# Mutating a nanobody against a 2Fe-2S ferredoxin-type protein

The target is a 2Fe-2S ferredoxin-type domain-containing protein, or one domain of it: MKIVVADRDGVAHELDAVEGWRVMEIVRAHGVKLGAECGGSSVCGECRVRVAPEWQNKLHEPRDEELDRLDEHLAGDDERLSCQLIFSEELNGLTLSLPDAA

The starting nanobody, numbered sequentially like the target, is: EVQLVESGGGLVQPGGSLRLSCAASGRFSNINMMGWYRQAPGKGRELVAGISYRSGETGYADSVKGRFTISRDNAKNTLYLQMNSLRPEDTAVYYCAFTALYYEGGHPYPYDYWGQGTLVTVSS

Backbone model:
């Protein structure tokens, strides 16, 4: 199973994904730079990713804590904290990009 | 409550091998993933190997793929990390972690149980 991540240069990478892993961990395991200062506890917002339009309605809604962190970073409506996305078979082919560094 | 205890760390020469063990005790439920993380001085903690609790599927960071092998013994509630062809850049404190997945109002959220860490030093 795989996810697809476009890096900040716009180059798409197919990354091998394992069921049960945080999306943040999948991205970082393949050497794509993504922040994790808080270790994935949603307090820092460093793990922001942009979700492709076709995938936005297939994700669970964010919790209030995630929304607060996204607002603090002035994130777009299409952004999520990747530490809060748990990979499962239903997300096979999940397509993401890295938002601009603030 | 879950208690995780790592062992097997130590000083080893480049090219050497170590086997880390993580003994889990206490009551645990909702475990979704079991993994080994490492943290080098001045760096963030990173996942190096993980195994899906339900499926047993394993995954590895690119930096250790082909050299490290994660395995488990469910009868002993023990997670292992076999580390071969060790390099100086593998020097770190290695942590065992079990990630539980809880649901609140239908929304999943992860919770991690961590061990205390075991130091691995790869040096001539």
């Amino acid at each position: 199973m795989k996810i697809v991540v476009a890096d900040r240069d716009g180059v798409a990478h197919e990354l091998d994904a394992v069921e049960g892993w945080r999306v943040m961990e999948i991205v970082r395991a393949h050497g794509v730079k993504l922040g994790a200062e808080c270790g994935g506890s949603s307090v820092c917002g460093e793990c922001r990713v942009r979700v492709a339009p076709e995938w936005q309605n297939k994700l669970h809604e964010p919790r209030d804590e995630e929304l607060d962190r996204l607002d603090e970073h002035l994130a777009g409506d299409d952004e999520r904290l990747s530490c809060q996305l748990i990979f499962s078979e239903e997300l096979n082919g999940l397509t993401l990009s890295l938002p601009d560094a603030a | 409550e879950v208690q995780l205890v790592e062992s097997g760390g130590g000083l080893v020469q480049p090219g050497g091998s170590l086997r880390l063990s993580c003994a889990a005790s206490g009551r645990f439920s909702n475990i979704n993933m079991m993994g080994w993380y490492r943290q080098a001085p001045g760096k963030g903690r990173e996942l190096v190997a993980g195994i899906s609790y339900r499926s047993g599927e394993t995954g590895y960071a690119d930096s250790v793929k082909g050299r490290f092998t994660i395995s488990r013994d469910n009868a002993k509630n023990t997670l292992y990390l076999q580390m071969n062809s060790l390099r100086p850049e593998d020097t770190a404190v290695y942590y065992c972690a079990f990630t539980a997945l809880y649901y609140e109002g239908g929304h999943p959220y992860p919770y991690d149980y961590w061990g205390q860490g075991t130091l691995v030093t790869v040096s001539s």

All structures and binding outcomes here come from prediction, and none has been measured.

1. What happens when the binder's CDR3 takes H107R and D112N? Predicted affinity increases, and this design becomes the reference, the basis for subsequent mutations. R107 trades histidine's hydrogen bond to the target's E61 backbone for one to the P62 backbone, and lies against R63 as well as E61. N112 replaces a salt bridge to target R22 with a hydrogen bond. Either mutation could account for the gain.

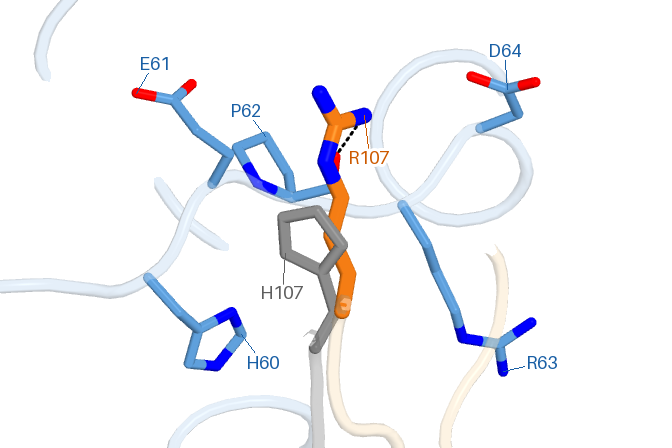
H107R is shown beside target residues H60 to D64, with the old side chain gray, the new one orange and the target's residues blue. In every panel, a dashed line is a polar contact in that particular model; only those that persist from model to model count as bonds in the text.

2. How does the reference respond to T58P in CDR2 and N112L in CDR3? The modelled interface improves, and both mutations are carried forward. L112 rests against target R22 instead of hydrogen bonding to it, plausibly using the arginine's hydrocarbon stem. P58, like threonine, only grazes target V18, though it may stiffen CDR2. Binder S52 gains a hydrogen bond to the target's E19 backbone, while binder N32 loses its bond to G20.

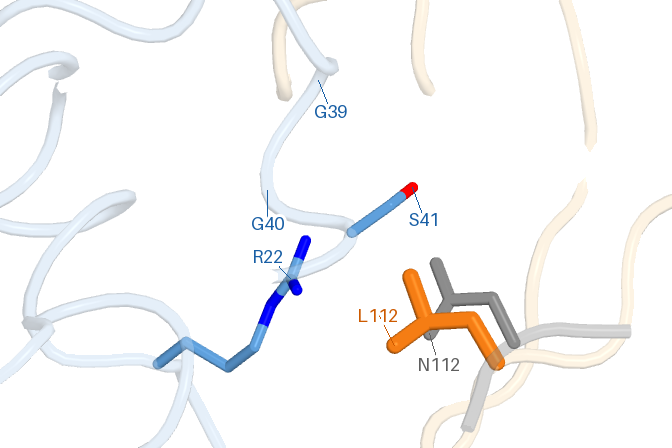
N112L is shown with target R22, G39, G40 and S41.

3. What do N32T in CDR1 and G50I in CDR2 do? They make a far poorer predicted binder, so the reference stands. T32 hydrogen bonds to the target's G20 backbone. I50 presses on target W21 and E25, where glycine made almost no contact, and the binder shifts, parting its framework residues Y37 from E25 and L47 from W21. Crowding at position 50 is a possible cause.

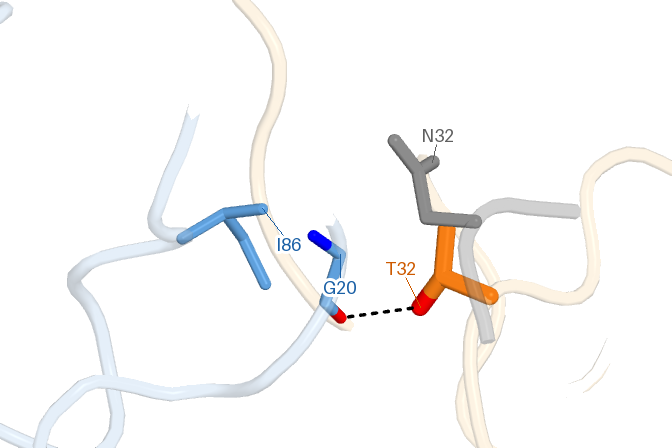
N32T is shown with target G20 and I86.

4. What about G50S in CDR2, paired with R107K in CDR3? The predicted loss is large, and neither is kept. S50 hydrogen bonds to target W21, but the binder moves and its S52 leaves target E19. K107 meets target H60, giving up arginine's contacts from E61 to D64, including a salt bridge to D64. Keeping the charge does not keep the contacts.

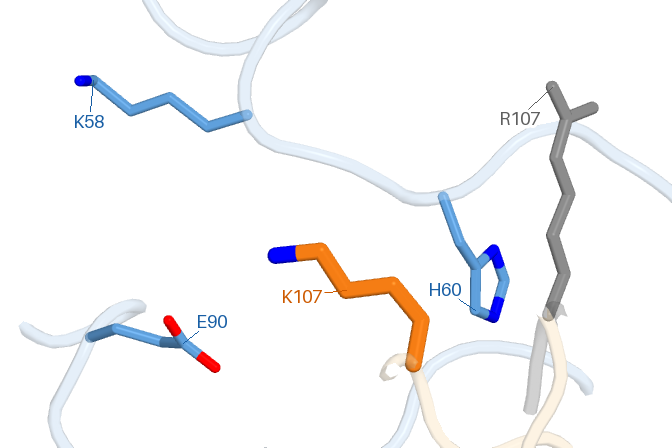
R107K is shown near target K58, H60 and E90, with the old binder superimposed on the new pose.

5. Do N32Q in CDR1 and R54P in CDR2 make a difference? Predicted affinity is about the same, and the reference stays. Q32 settles against target G20 and I86, which asparagine only brushed, while P54 gives up a salt bridge to target E19. The effects may cancel, or both may be small.

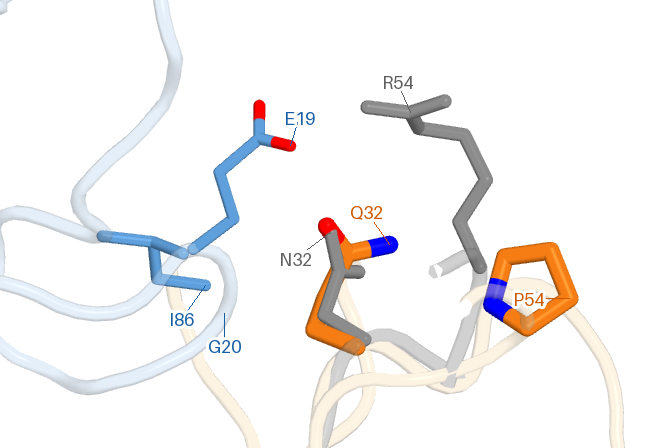
N32Q and R54P are shown with target E19, G20 and I86.

6. How do S55G in CDR2 and Y109L in CDR3 fare? The modelled interface deteriorates sharply, and both are dropped. L109 still lies against target R63, and G55 loses only a glancing contact with target E19. Nearby, however, binder S52 and E57 lose their hold on target E19 and V18. Glycine may loosen CDR2, or R63 may prefer an aromatic neighbour.

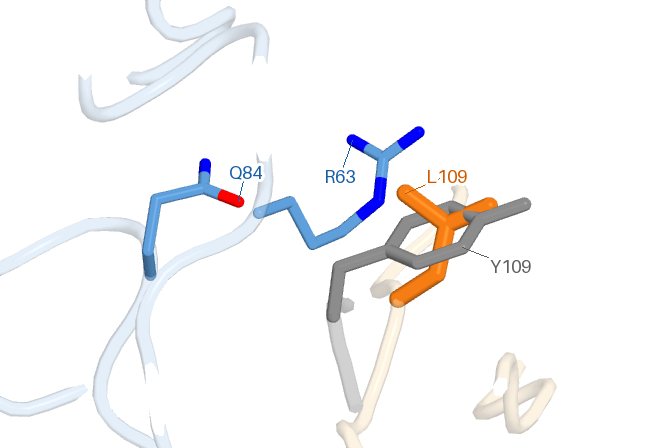
Y109L is shown with target R63 and Q84.

7. What follows from G50V in CDR2 with T99F in CDR3? Predicted affinity decreases greatly, leaving the reference unchanged. F99 reaches target R22, while V50 contacts target W21 and E25. The binder shifts, and its Y37 and L47 lose the same contacts as in trial 3. Three different side chains at position 50 now coincide with a displaced binder, suggesting little room there, although none is tested alone.

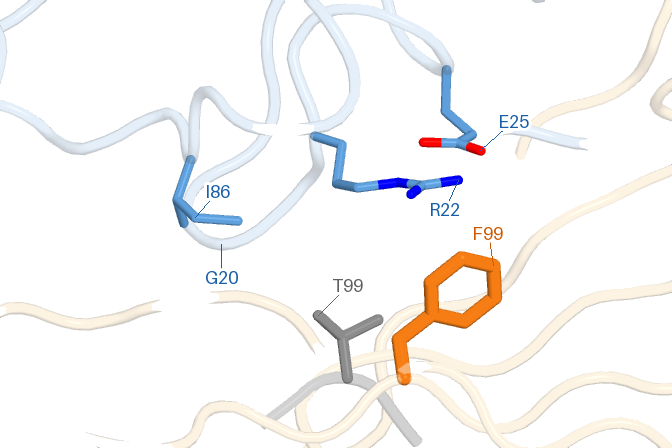
T99F is shown with target G20, R22, E25 and I86.

8. What if N32T in CDR1 is combined with R107I in CDR3? The result is a better predicted binder and the new reference. T32 hydrogen bonds to the target's G20 backbone and touches I86. I107 gives up arginine's polar bonds but lies along target E61, P62 and R63, so fit may matter more than charge here. The result also casts suspicion on G50I in trial 3.

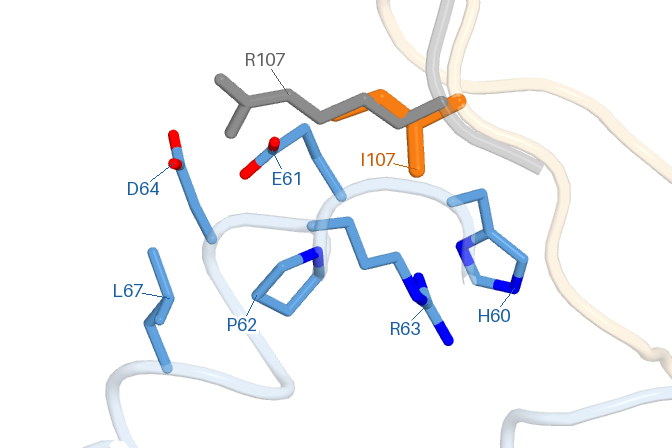
R107I is shown with target residues H60 to D64 and L67.

9. Does the prediction move with L101W and L112M, both in CDR3? The modelled interface holds roughly level, and neither is adopted. W101 lies against target H60 and I86, where leucine hardly reached, and M112 keeps the contact with target R22. Binder I107 meanwhile loses target P62. The extra hydrophobic surface brings no clear net benefit.

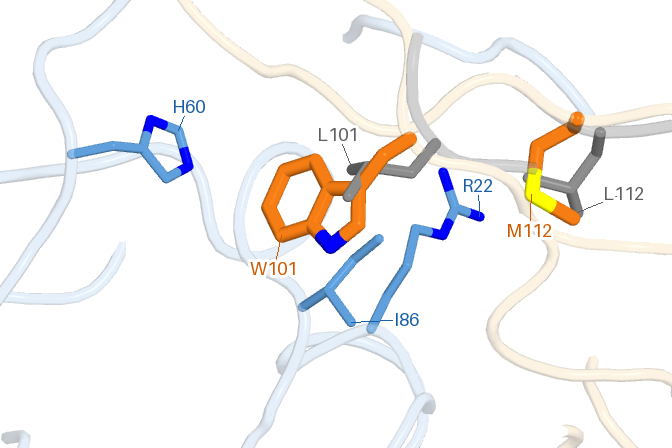
L101W and L112M are shown with target R22, H60 and I86.

10. What comes of placing S52R and G59P together in CDR2? There is a large predicted loss, and the pair is discarded. In the reference, S52 hydrogen bonds to both the backbone and side chain of target E19, and G59 skims target V18 and W21. The variant cannot be placed reliably, so crowding by arginine or backbone strain from proline remains conjecture.

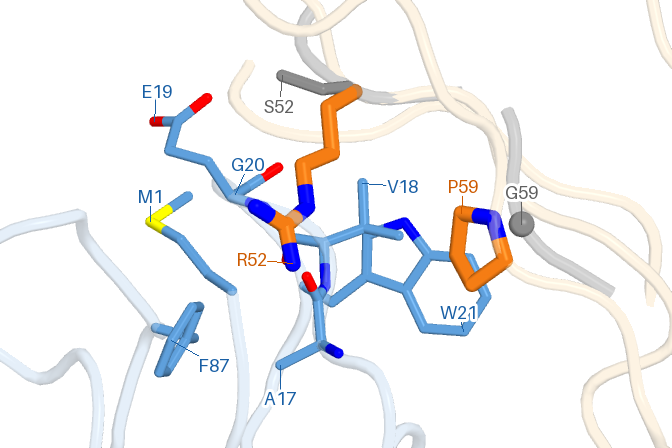
S52R and G59P are shown near target residues A17 to W21, with the variant superimposed on the earlier design's pose.

11. How does the binder respond to T32N in CDR1 and I107Y in CDR3? Predicted affinity decreases steeply, so T32 and I107 stay. N32 keeps the bond to target G20 but misses I86. Y107 contacts target H60 and E61, leaving P62 and R63, much as lysine did in trial 4. Binder S52 also loses a hydrogen bond to target E19, so either loop could be responsible.

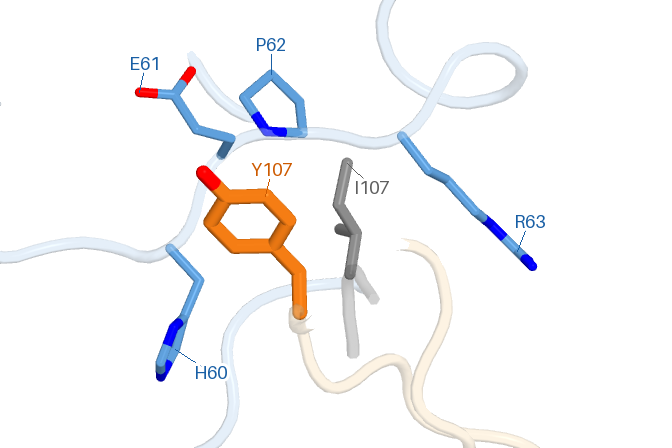
I107Y is shown with target H60, E61, P62 and R63.

12. What is the effect of R54I in CDR2 with P110L in CDR3? This is a much poorer predicted binder, and it is set aside. I54 touches target E19 without a salt bridge, and L110 keeps target R22 and I86 but loses Q84. Binder T32 and S52 also shed contacts. Since trial 5 tolerates removing R54, P110L is a suspect, though isoleucine may carry its own cost.

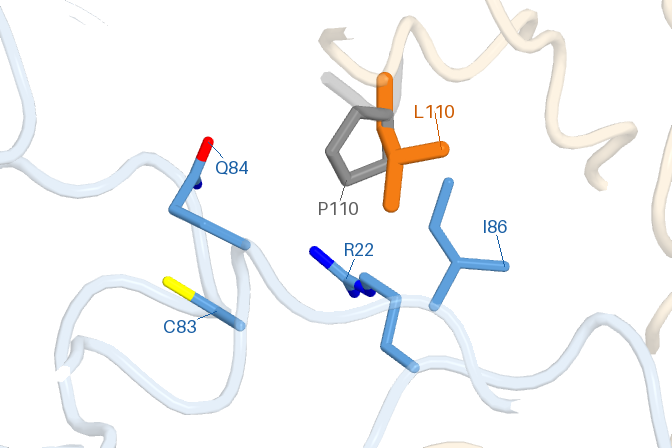
P110L is shown with target R22, C83, Q84 and I86.

13. Where do S52Y in CDR2 and Y109S in CDR3 lead? The modelled interface deteriorates severely, and the reference holds. Y52 rests on target E19 and G20 without serine's hydrogen bonds, and binder R54 loses its salt bridge to E19. S109 gains a hydrogen bond to target R63, but lacks tyrosine's ring. As in trials 10 and 6, bulk at 52 or a missing aromatic at 109 may be costly.

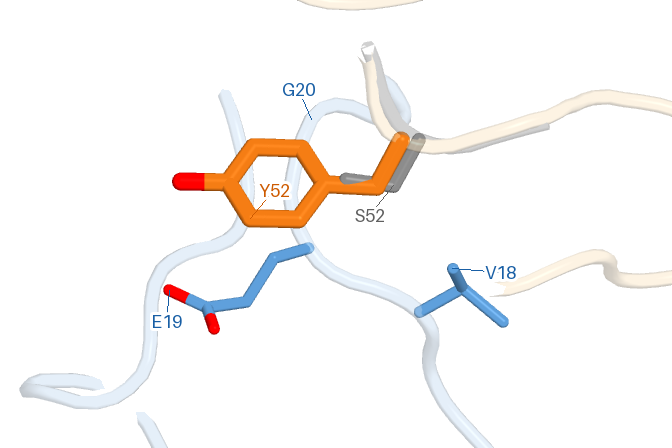
S52Y is shown with target V18, E19 and G20.

14. How do E57Y in CDR2 and P110V in CDR3 compare with the reference? They bring a predicted loss and are not kept. Y57 still touches target V18, and V110 retains proline's partners while adding a backbone hydrogen bond to target Q84. These local contacts do not explain the loss. Binder I107, however, comes away from target E61 and P62, hinting that proline shapes CDR3.

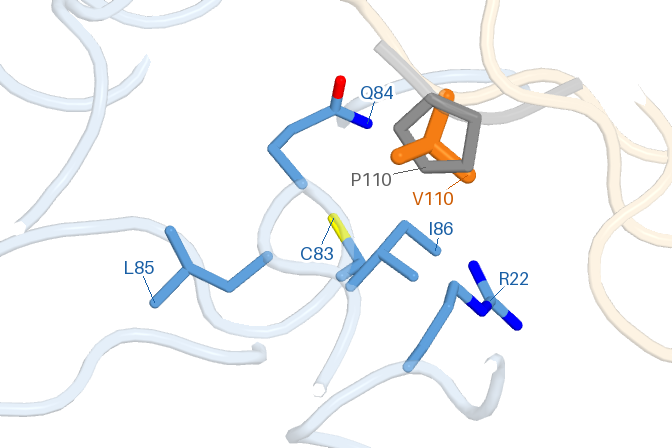
P110V is shown with target R22 and residues C83 to I86.

15. What happens with G50S and G59K, both in CDR2? Predicted affinity decreases sharply, and both glycines stay. They make only faint contact around target W21, and the variant's placement is too uncertain to read contacts from. Their value may lie in leaving space or allowing backbone shapes that other residues resist.

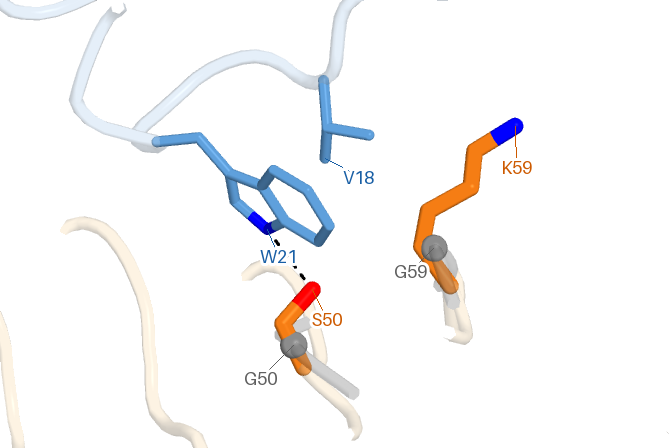
G59K and G50S are shown with target V18 and W21.

16. What do P58R in CDR2 and L112K in CDR3 produce? The variant is a poorer predicted binder and is not adopted. R58 remains marginal to target V18. K112 forms a salt bridge with target E25 but puts its positive charge beside target R22. Repulsion may outweigh the bridge, and losing proline's rigidity could also contribute.

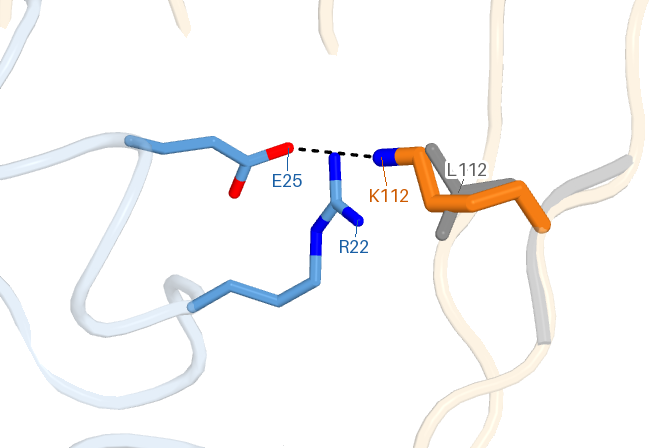
L112K is shown with target R22 and E25.

17. How does the reference take E57D in CDR2 and P110S in CDR3? The modelled interface deteriorates, so neither is carried forward. The shorter D57 scarcely reaches target V18, while S110 hydrogen bonds to the target's C83 backbone but loses Q84. Binder I107 again parts from target E61 and P62, consistent with a structural role for P110, although position 57 changes in both this trial and trial 14.

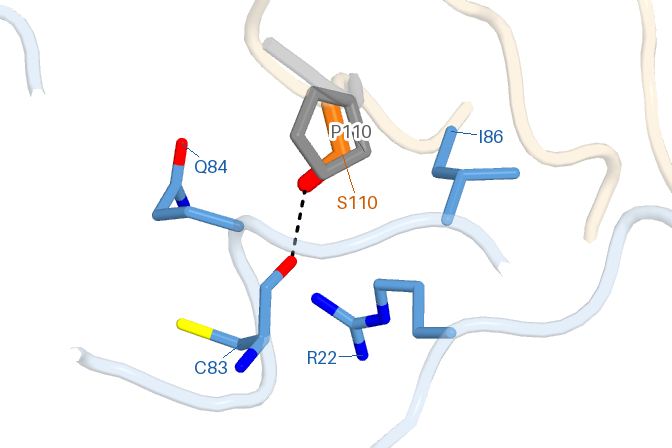
P110S is shown with target R22, C83, Q84 and I86.

The best design comes from trial 8. Carrying N32T, T58P, H107I and D112L, it is a far better predicted binder than the start, with a confidently modelled interface: EVQLVESGGGLVQPGGSLRLSCAASGRFSNITMMGWYRQAPGKGRELVAGISYRSGEPGYADSVKGRFTISRDNAKNTLYLQMNSLRPEDTAVYYCAFTALYYEGGIPYPYLYWGQGTLVTVSS

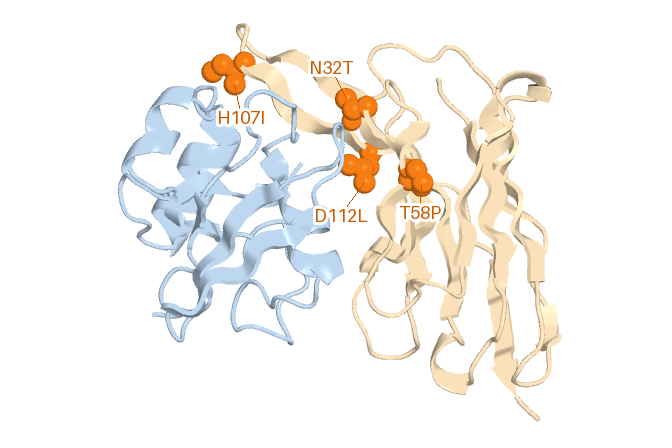
The final complex is shown with the target pale blue, the binder pale orange and the side chains that differ from the start as orange spheres.

In CDR3, the predictions favor nonpolar side chains that fit against largely charged target residues: I107 along the target's E61 to R63, and L112 or perhaps methionine on its R22. They also favor keeping binder P110 against target R22, Q84 and I86, with the aromatic Y109 and acidic E104 meeting target R63.

Along the target's V18 to G20, they favor small hydrogen-bonding side chains at binder T32 and S52. Binder R54 and E57 add contacts there, though the R54 salt bridge may be dispensable. Glycine at binder position 50 appears to let framework Y37 and L47 seat against target W21 and E25.

The predictions argue against side chains at binder positions 50 and 59, bulk at 52, a positive charge at 112, and replacing Y109 or P110. Because every trial pairs two mutations, each of these preferences remains an inference.